Engineer: The target is a FAS1-like dehydratase domain-containing protein from Actinomycetota bacterium.

Target sequence: MIDPAIVGKRITSSTDFTVNQDAITRFCQAIGERDDSIAPPTFSFTFIIAAFEETLKGAGVDWSRMVHGDQRFEIREPIKAGDKLSISSTVESVRSAAGNELVTVRADIEREGQEIIHAWSTLVVRG

Starting nanobody, numbered sequentially along the chain: QVQLQESGGGLVQAGGSLRLSCAASGRTLFVLISGWFRQAPGKEREFVATVSWIGDGIVYADFVKGRFTLSRDNAKNMVYLQMNSLKPEDTAVYYCGARRGLKLSTDPEDYTYWGQGTQVTVSS

Predicted structure:
């Protein structure tokens, strides 16, 4: 059972990371995209999940029971090689229903102080 | 499901060089950090080097002192450890580890996936 006290917990990366071209190319190859001149819209998902996992660490979430539900992006600008990114993630809500728990987490991605992507994920943890 | 496989170990004379490889397969898109660790007989697993797949961060253990260089080939899902100026005390089984977190870690307890290891033996 997820502790509802985790609502509002926010984790910001303590260091920026600079996106390398090889990371974009690797992602493109895995999804069958031949054009790697900019990151595909879903590229950020690869590191957003790591941020969510860190945010939920210690909250008693059983990752073996987790199923990704809804995914929503607000993209103001695409990611490109050389971008210096920082990520904040926040637990927006936790709800329980019929033995399942639904967690909504939000990631905010900044490039040099400007927010370029907001992402929302609904995670379902089966009871 | 991520599988790691090391290769490139072997027997080498002191002062020599080896290049270790770690091939990653499976759902590798969510593995953002790889690392090399080593374990000599009767000792705990010891941090050697770690690298980010998405950023430019690399950290080396102090004993490396410029002798080892970590690199990656994202197109092949490969991480390499170039070991130069090898010493008998570098003799160990070398393991490739991987983790899902954003930050580099020197703690083997933070790594979720491990290969089977490759033996490096440095003779005097």
């Amino acid at each position: 059972m997820i502790d509802p006290a985790i609502v509002g917990k926010r984790i910001t990366s303590s260091t920026d990371f600079t996106v390398n071209q090889d990371a974009i190319t690797r992602f493109c190859q895995a999804i069958g995209e031949r054009d790697d001149s900019i990151a595909p819209p879903t590229f950020s998902f690869t590191f957003i999940i790591a941020a969510f996992e860190e945010t939920l660490k210690g909250a008693g979430v059983d990752w073996s029971r987790m199923v990704h539900g809804d995914q929503r992006f607000e993209i103001r600008e695409p990611i490109k090689a050389g971008d210096k990114l920082s990520i904040s993630s926040t637990v927006e809500s936790v709800r329980s229903a019929a033995g399942n728990e639904l967690v909504t987490v939000r990631a905010d991605i900044e490039r040099e102080g400007q927010e370029i992507i907001h992402a929302w994920s609904t995670l379902v943890v089966r009871g | 499901q991520v599988q790691l496989q090391e290769s490139g170990g072997g027997l080498v004379q002191a002062g020599g060089s080896l290049r270790l490889s770690c091939a990653a397969s499976g759902r590798t898109l969510f593995v953002l950090i790889s690392g090399w660790f080593r374990q000599a007989p009767g000792k705990e697993r010891e941090f050697v080097a770690t690298v980010s797949w998405i950023g430019d961060g690399i950290v080396y253990a102090d004993f490396v002192k410029g002798r080892f260089t970590l690199s990656r080939d994202n197109a092949k899902n490969m991480v390499y450890l170039q070991m130069n100026s090898l010493k008998p005390e570098d003799t160990a089984v070398y393991y490739c580890g991987a983790r899902r977190g954003l930050k580099l870690s020197t703690d083997p307890e933070d790594y979720t996936y491990w290969g089977q290891g490759t033996q490096v033996t440095v003779s005097s």

Analyst: Every structure and binding outcome here is a computational prediction rather than a measurement.

Engineer: The first edit is F30Y, in the binder's CDR1. Phe30 rests against the target's helical residues Phe45, Thr46 and Ile49. What happens?

Analyst: Predicted affinity is higher, and this design becomes the incumbent. Tyr30 keeps Phe45 and Thr46 but loses Ile49, while the binder's Leu32 gains contact with Thr46. Tyrosine preserves the aromatic ring and may settle the loop more favorably. Its hydroxyl has no evident partner on the target.

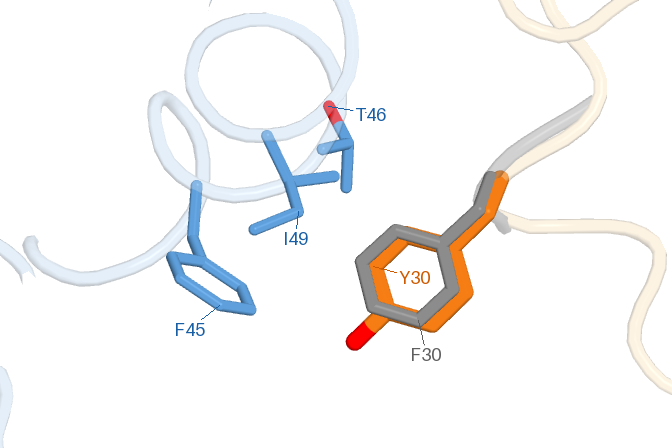
F30Y beside the target's Phe45, Thr46 and Ile49, with the old side chain in gray, the new one in orange and target residues in blue. These views use one predicted model apiece and draw its polar contacts as dashes; the text goes by what most predictions agree on, which may be fewer bonds.

Engineer: What about K103Q in CDR3? Lys103 only grazes the target's Ser13, Ser14 and Glu54.

Analyst: The edit is predicted to weaken binding, so the incumbent stays. There is no reliable model of the new complex. The positive charge may help near the target's acidic Glu54, though such faint contacts are thin evidence.

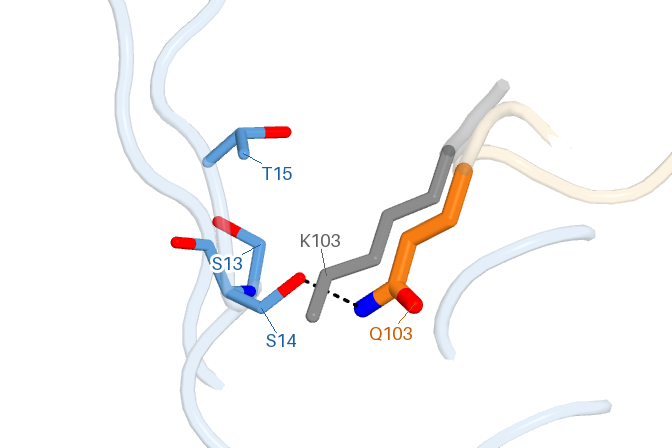
K103Q with the target's Ser13, Ser14 and Thr15.

Engineer: Also in CDR3, Arg100 forms a salt bridge with the target's Glu53. How does R100M fare?

Analyst: Its predicted affinity is lower than the incumbent's, and the binder's placement becomes uncertain. Methionine is long and flexible but uncharged, so losing the salt bridge is the likely cost.

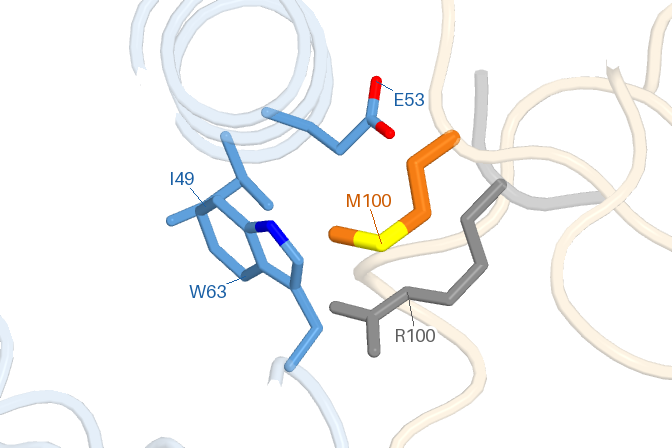
R100M with the target's Ile49, Glu53 and Trp63.

Engineer: And R99I? The binder's Arg99 just brushes the target's Glu54.

Analyst: That is predicted to weaken binding greatly, and it leaves no dependable pose. So light a contact doesn't explain the size of the drop. Arginine may supply longer-range attraction to the acidic patch, or branched isoleucine may disturb the shape of CDR3.

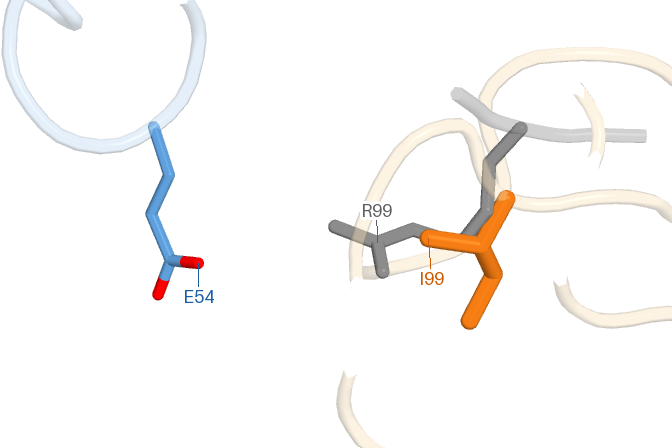
R99I with the target's Glu54.

Engineer: G101D changes a CDR3 glycine that makes glancing contact with the target's Ala50 and Glu54. What is the result?

Analyst: Predicted affinity is far lower, so we keep the incumbent. The binding arrangement is unresolved, but aspartate would bring negative charge close to the target's Glu53 and Glu54. It would also add bulk and restrict the backbone where the loop may need glycine's freedom.

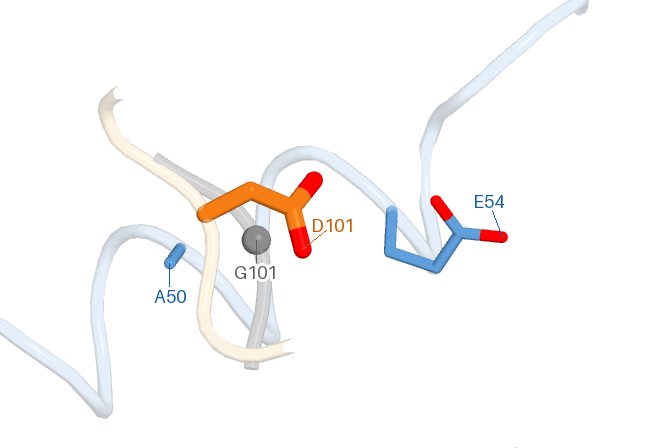
G101D with the target's Ala50 and Glu54.

Engineer: In CDR2, Gly55 has a backbone hydrogen bond with the target's loop residue Asn20. What does G55H do?

Analyst: It is predicted to strengthen binding, making F30Y+G55H the incumbent. His55 keeps that bond and lays its ring against Phe17, on a target strand. The binder's Asp56 gains a hydrogen bond to Asn20 as Trp53 loses its own, and Leu102 trades the target's Ile87 for Phe17. Fuller coverage of Phe17 plausibly drives the gain.

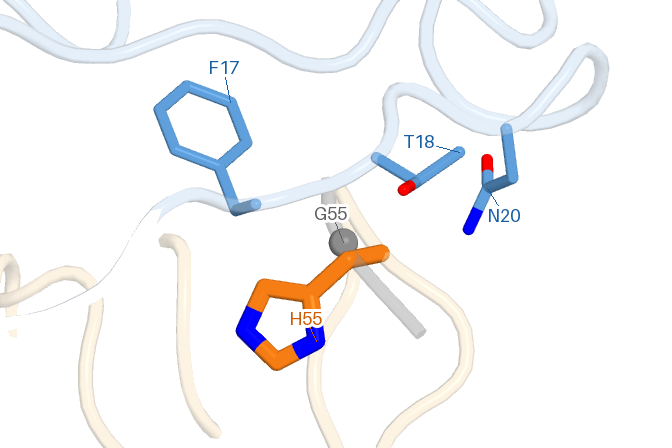
G55H with the target's Phe17, Thr18 and Asn20.

Engineer: Tyr30 in the binder sits against the target's Phe45 and Thr46. How does Y30S compare?

Analyst: Predicted affinity is lower, and Tyr30 stays. Ser30 makes no lasting contact with the target. The binder's Ile54 also loses the target's Phe43, and Leu102 loses Phe17. Serine offers a hydroxyl without a ring, which suggests the ring is what seats this position on the helix.

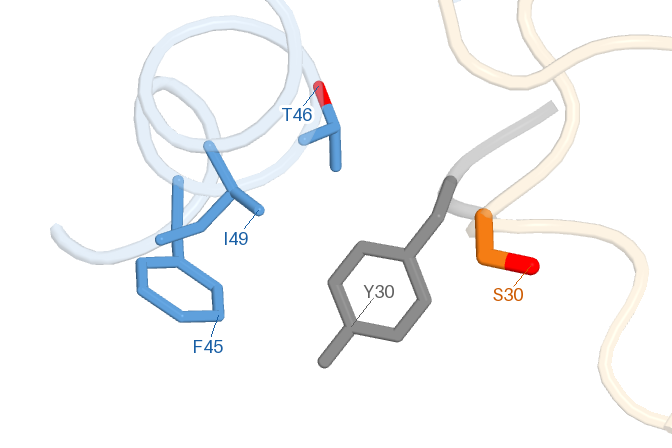
Y30S with the target's Phe45, Thr46 and Ile49.

Engineer: What about L102V? Leu102, in CDR3, lies against the target's Phe17 and Phe47.

Analyst: Predicted affinity is much higher, and the incumbent is now F30Y+G55H+L102V. Val102 touches the same phenylalanines, while the hydrogen bond from the binder's framework residue Asn74 moves from the backbone of the target's Asp22 to its side chain. These modest changes don't account for so large a gain. Perhaps the shorter, less flexible valine fits against the rings with less strain.

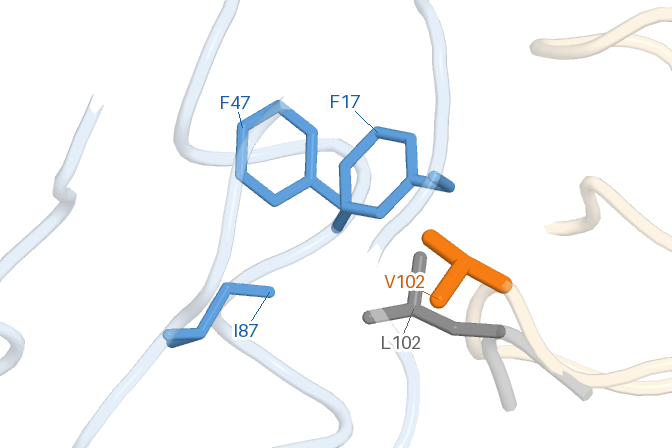
L102V with the target's Phe17, Phe47 and Ile87.

Engineer: The binder's Lys103 now only skims the target's Ser14. What comes of K103R?

Analyst: Predicted affinity is essentially unchanged, so the incumbent keeps lysine. Arg103 has the same marginal contact with Ser14. Since glutamine fares worse, positive charge seems to matter more here than the exact side chain.

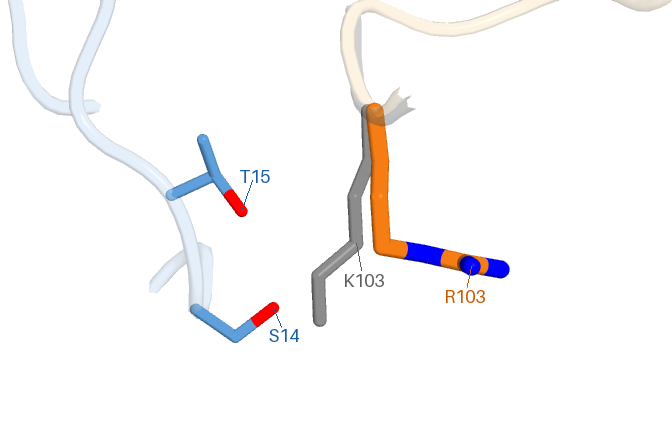
K103R with the target's Ser14 and Thr15.

Engineer: Ile54, in CDR2, nestles among the target's Phe17, Ala23, Phe43 and Phe47, with a backbone-to-backbone hydrogen bond to Asn20. How does I54F do?

Analyst: It is predicted to weaken binding sharply. Phe54 still reaches those phenylalanines, swaps Ala23 for Val19 and adds further hydrogen bonding to Asn20. However, the binder's His55 loses Phe17, and Asn74 loses its bond to Asp22. The ring is probably too bulky for the pocket and shifts its neighbors.

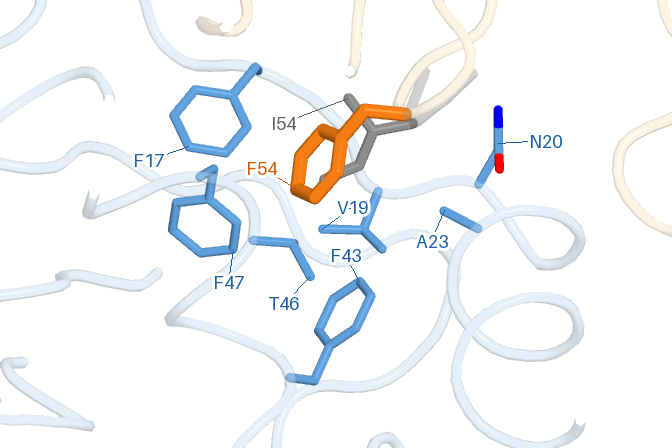
I54F with the target's Phe17, Val19, Asn20, Ala23, Phe43, Thr46 and Phe47.

Engineer: And I54T, replacing the same isoleucine in that phenylalanine-lined pocket?

Analyst: Here predicted affinity is far lower than the incumbent's, with no trustworthy bound structure. Threonine is branched like isoleucine but smaller and polar. It would probably underfill the pocket and put a hydroxyl in greasy surroundings.

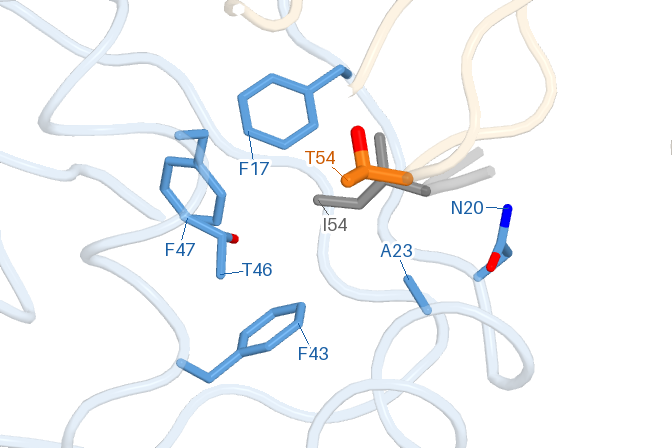
I54T with the target's Phe17, Asn20, Ala23, Phe43, Thr46 and Phe47.

Engineer: I54V takes a single carbon off the binder's Ile54 at that site. What follows?

Analyst: A large drop in predicted affinity, so isoleucine stays. Val54 keeps the target's Phe17, Ala23 and the backbone bond to Asn20, but no longer reaches Phe43 or Phe47. The binder's Asn74 loses its bond to Asp22 and gains contact with Arg26. With both larger and smaller replacements faring poorly, the pocket appears selective for size and shape.

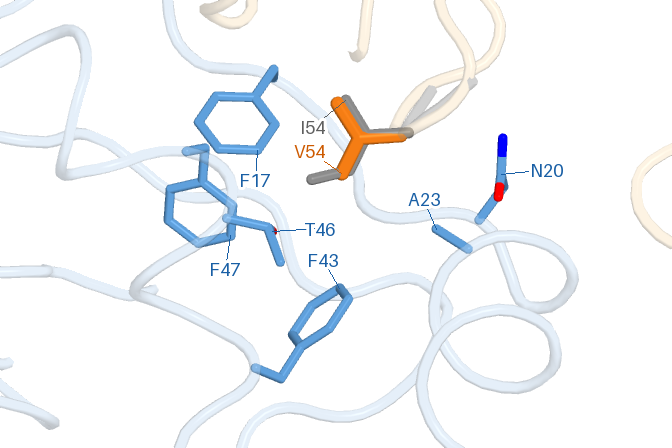
I54V with the target's Phe17, Asn20, Ala23, Phe43, Thr46 and Phe47.

Engineer: Leu32, in CDR1, leans on the target's Thr46 and Phe47. What is the effect of L32I?

Analyst: The swap is predicted to weaken binding substantially, and it is not carried forward. Ile32 keeps Thr46 but misses Phe47. The binder's Leu29 picks up Arg26, but Ile54 loses Phe43, and the framework's Arg72 and Asn74 lose their salt bridge and hydrogen bond to Asp22. Isoleucine branches closer to the backbone, which may shorten its reach and shift the binder.

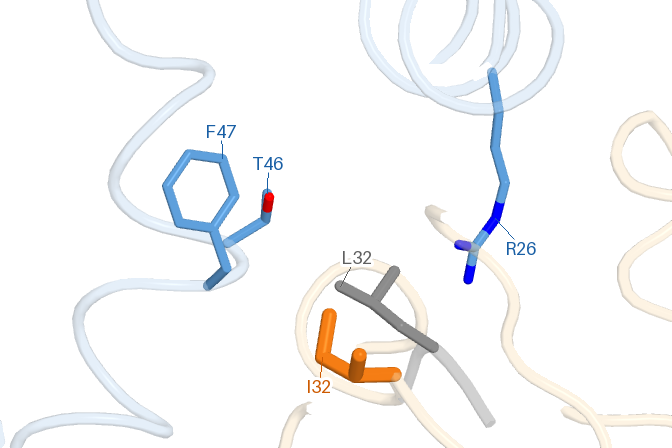
L32I with the target's Arg26, Thr46 and Phe47.

Engineer: Thr28, in CDR1, hydrogen-bonds through its backbone to the target's Arg26. How does T28D turn out?

Analyst: Predicted affinity is much lower, and the incumbent stands. Aspartate might seem a natural partner for arginine, but no convincing pose emerges. The original bond uses the backbone, so it doesn't explain the result. Threonine may help shape the loop that presents it.

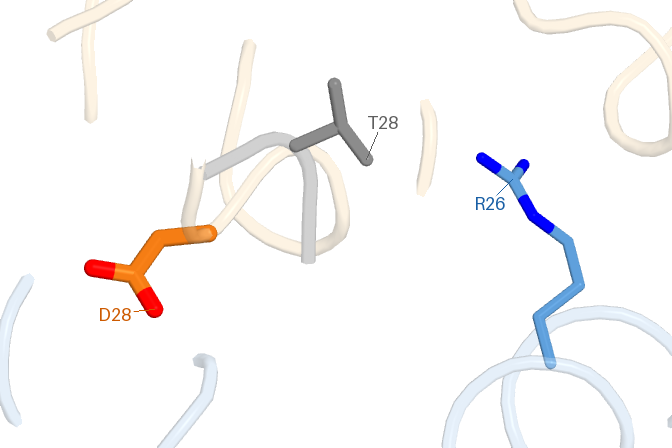
T28D with the target's Arg26.

Engineer: What about L32S, at the binder leucine that covers the target's Thr46 and Phe47?

Analyst: Binding is predicted to weaken greatly, so Leu32 remains. Ser32 has no consistent target contact, and the binder's Ile54 loses Ala23 while gaining a backbone hydrogen bond to Asn20. Both replacements at position 32 give up Phe47, suggesting that leucine's nonpolar reach to that ring matters.

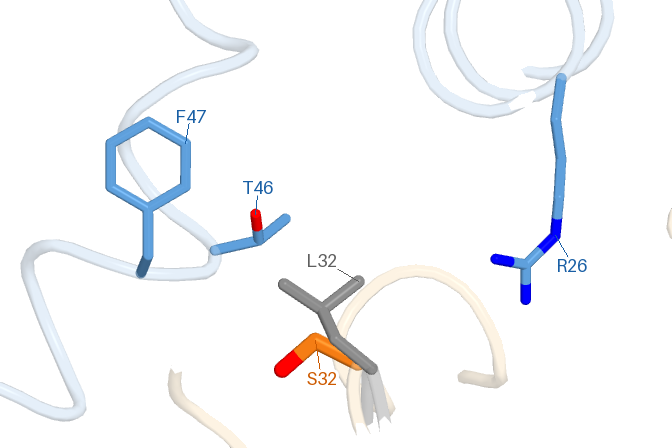
L32S with the target's Arg26, Thr46 and Phe47.

Engineer: Y30K puts lysine where the binder's Tyr30 meets the target's Phe45 and Thr46. How does it fare?

Analyst: Its predicted affinity is far lower, and the incumbent holds. Lys30 finds no stable partner on the target. The binder's Leu32 loses Thr46 and Asn74 loses its bond to Asp22, although Leu29 gains contact with Arg26 and Lys103 a hydrogen bond to Ser14. A flexible, charged chain seems a poor substitute for a flat ring on this largely nonpolar patch.

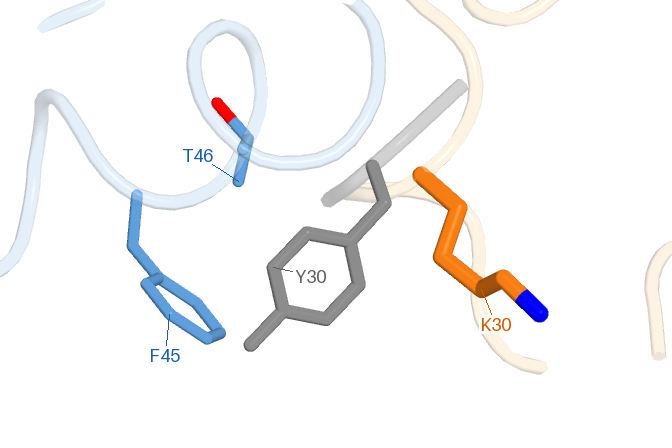
Y30K with the target's Phe45 and Thr46.

Engineer: Which design comes out best overall?

Analyst: F30Y+G55H+L102V, with a confidently modelled interface and predicted affinity far higher than the starting nanobody's.

Its sequence is: QVQLQESGGGLVQAGGSLRLSCAASGRTLYVLISGWFRQAPGKEREFVATVSWIHDGIVYADFVKGRFTLSRDNAKNMVYLQMNSLKPEDTAVYYCGARRGVKLSTDPEDYTYWGQGTQVTVSS

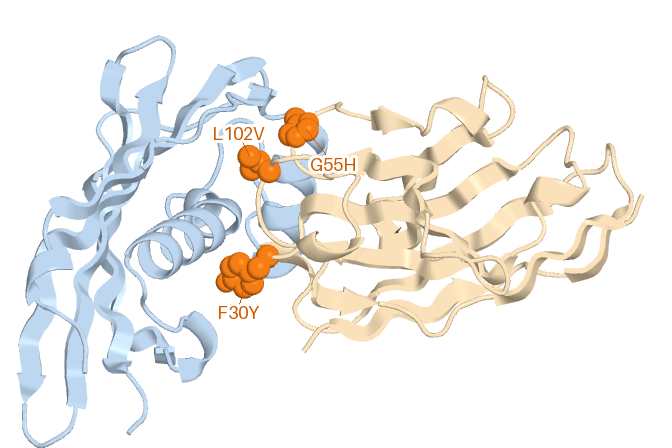
The whole final complex, with the target in pale blue, the binder in pale orange and the side chains that differ from the start as orange spheres.

Engineer: What does this target want from a binder?

Analyst: The predictions favor closely fitted nonpolar side chains on the target's Phe17, Phe43, Phe45 and Phe47. On the binder, that means isoleucine at 54, leucine at 32, compact valine at 102 and an aromatic ring at 30, preferably tyrosine. His55 adds coverage of Phe17, and Leu29 meets the target's Phe27 and Ala30, though no edit tests it.

Polar contacts surround this core in the model. The binder's Ile54, His55 and Asp56 hydrogen-bond to the target's Asn20. Its Arg72 and Asn74 engage Asp22, and its Thr28 backbone and Asn77 bond to Arg26, which Trp53 also touches. In CDR3, the predictions favor Arg100 pairing with the target's Glu53, along with Arg99, Gly101 and either lysine or arginine at 103.

They argue against removing those positive charges, placing aspartate at 28 or 101, or putting polar side chains in place of the ring at 30 or the nonpolar residues at 32 and 54. Even conservative swaps at 32 and 54 are predicted to weaken binding greatly, so being hydrophobic is not enough there: the shape has to match too.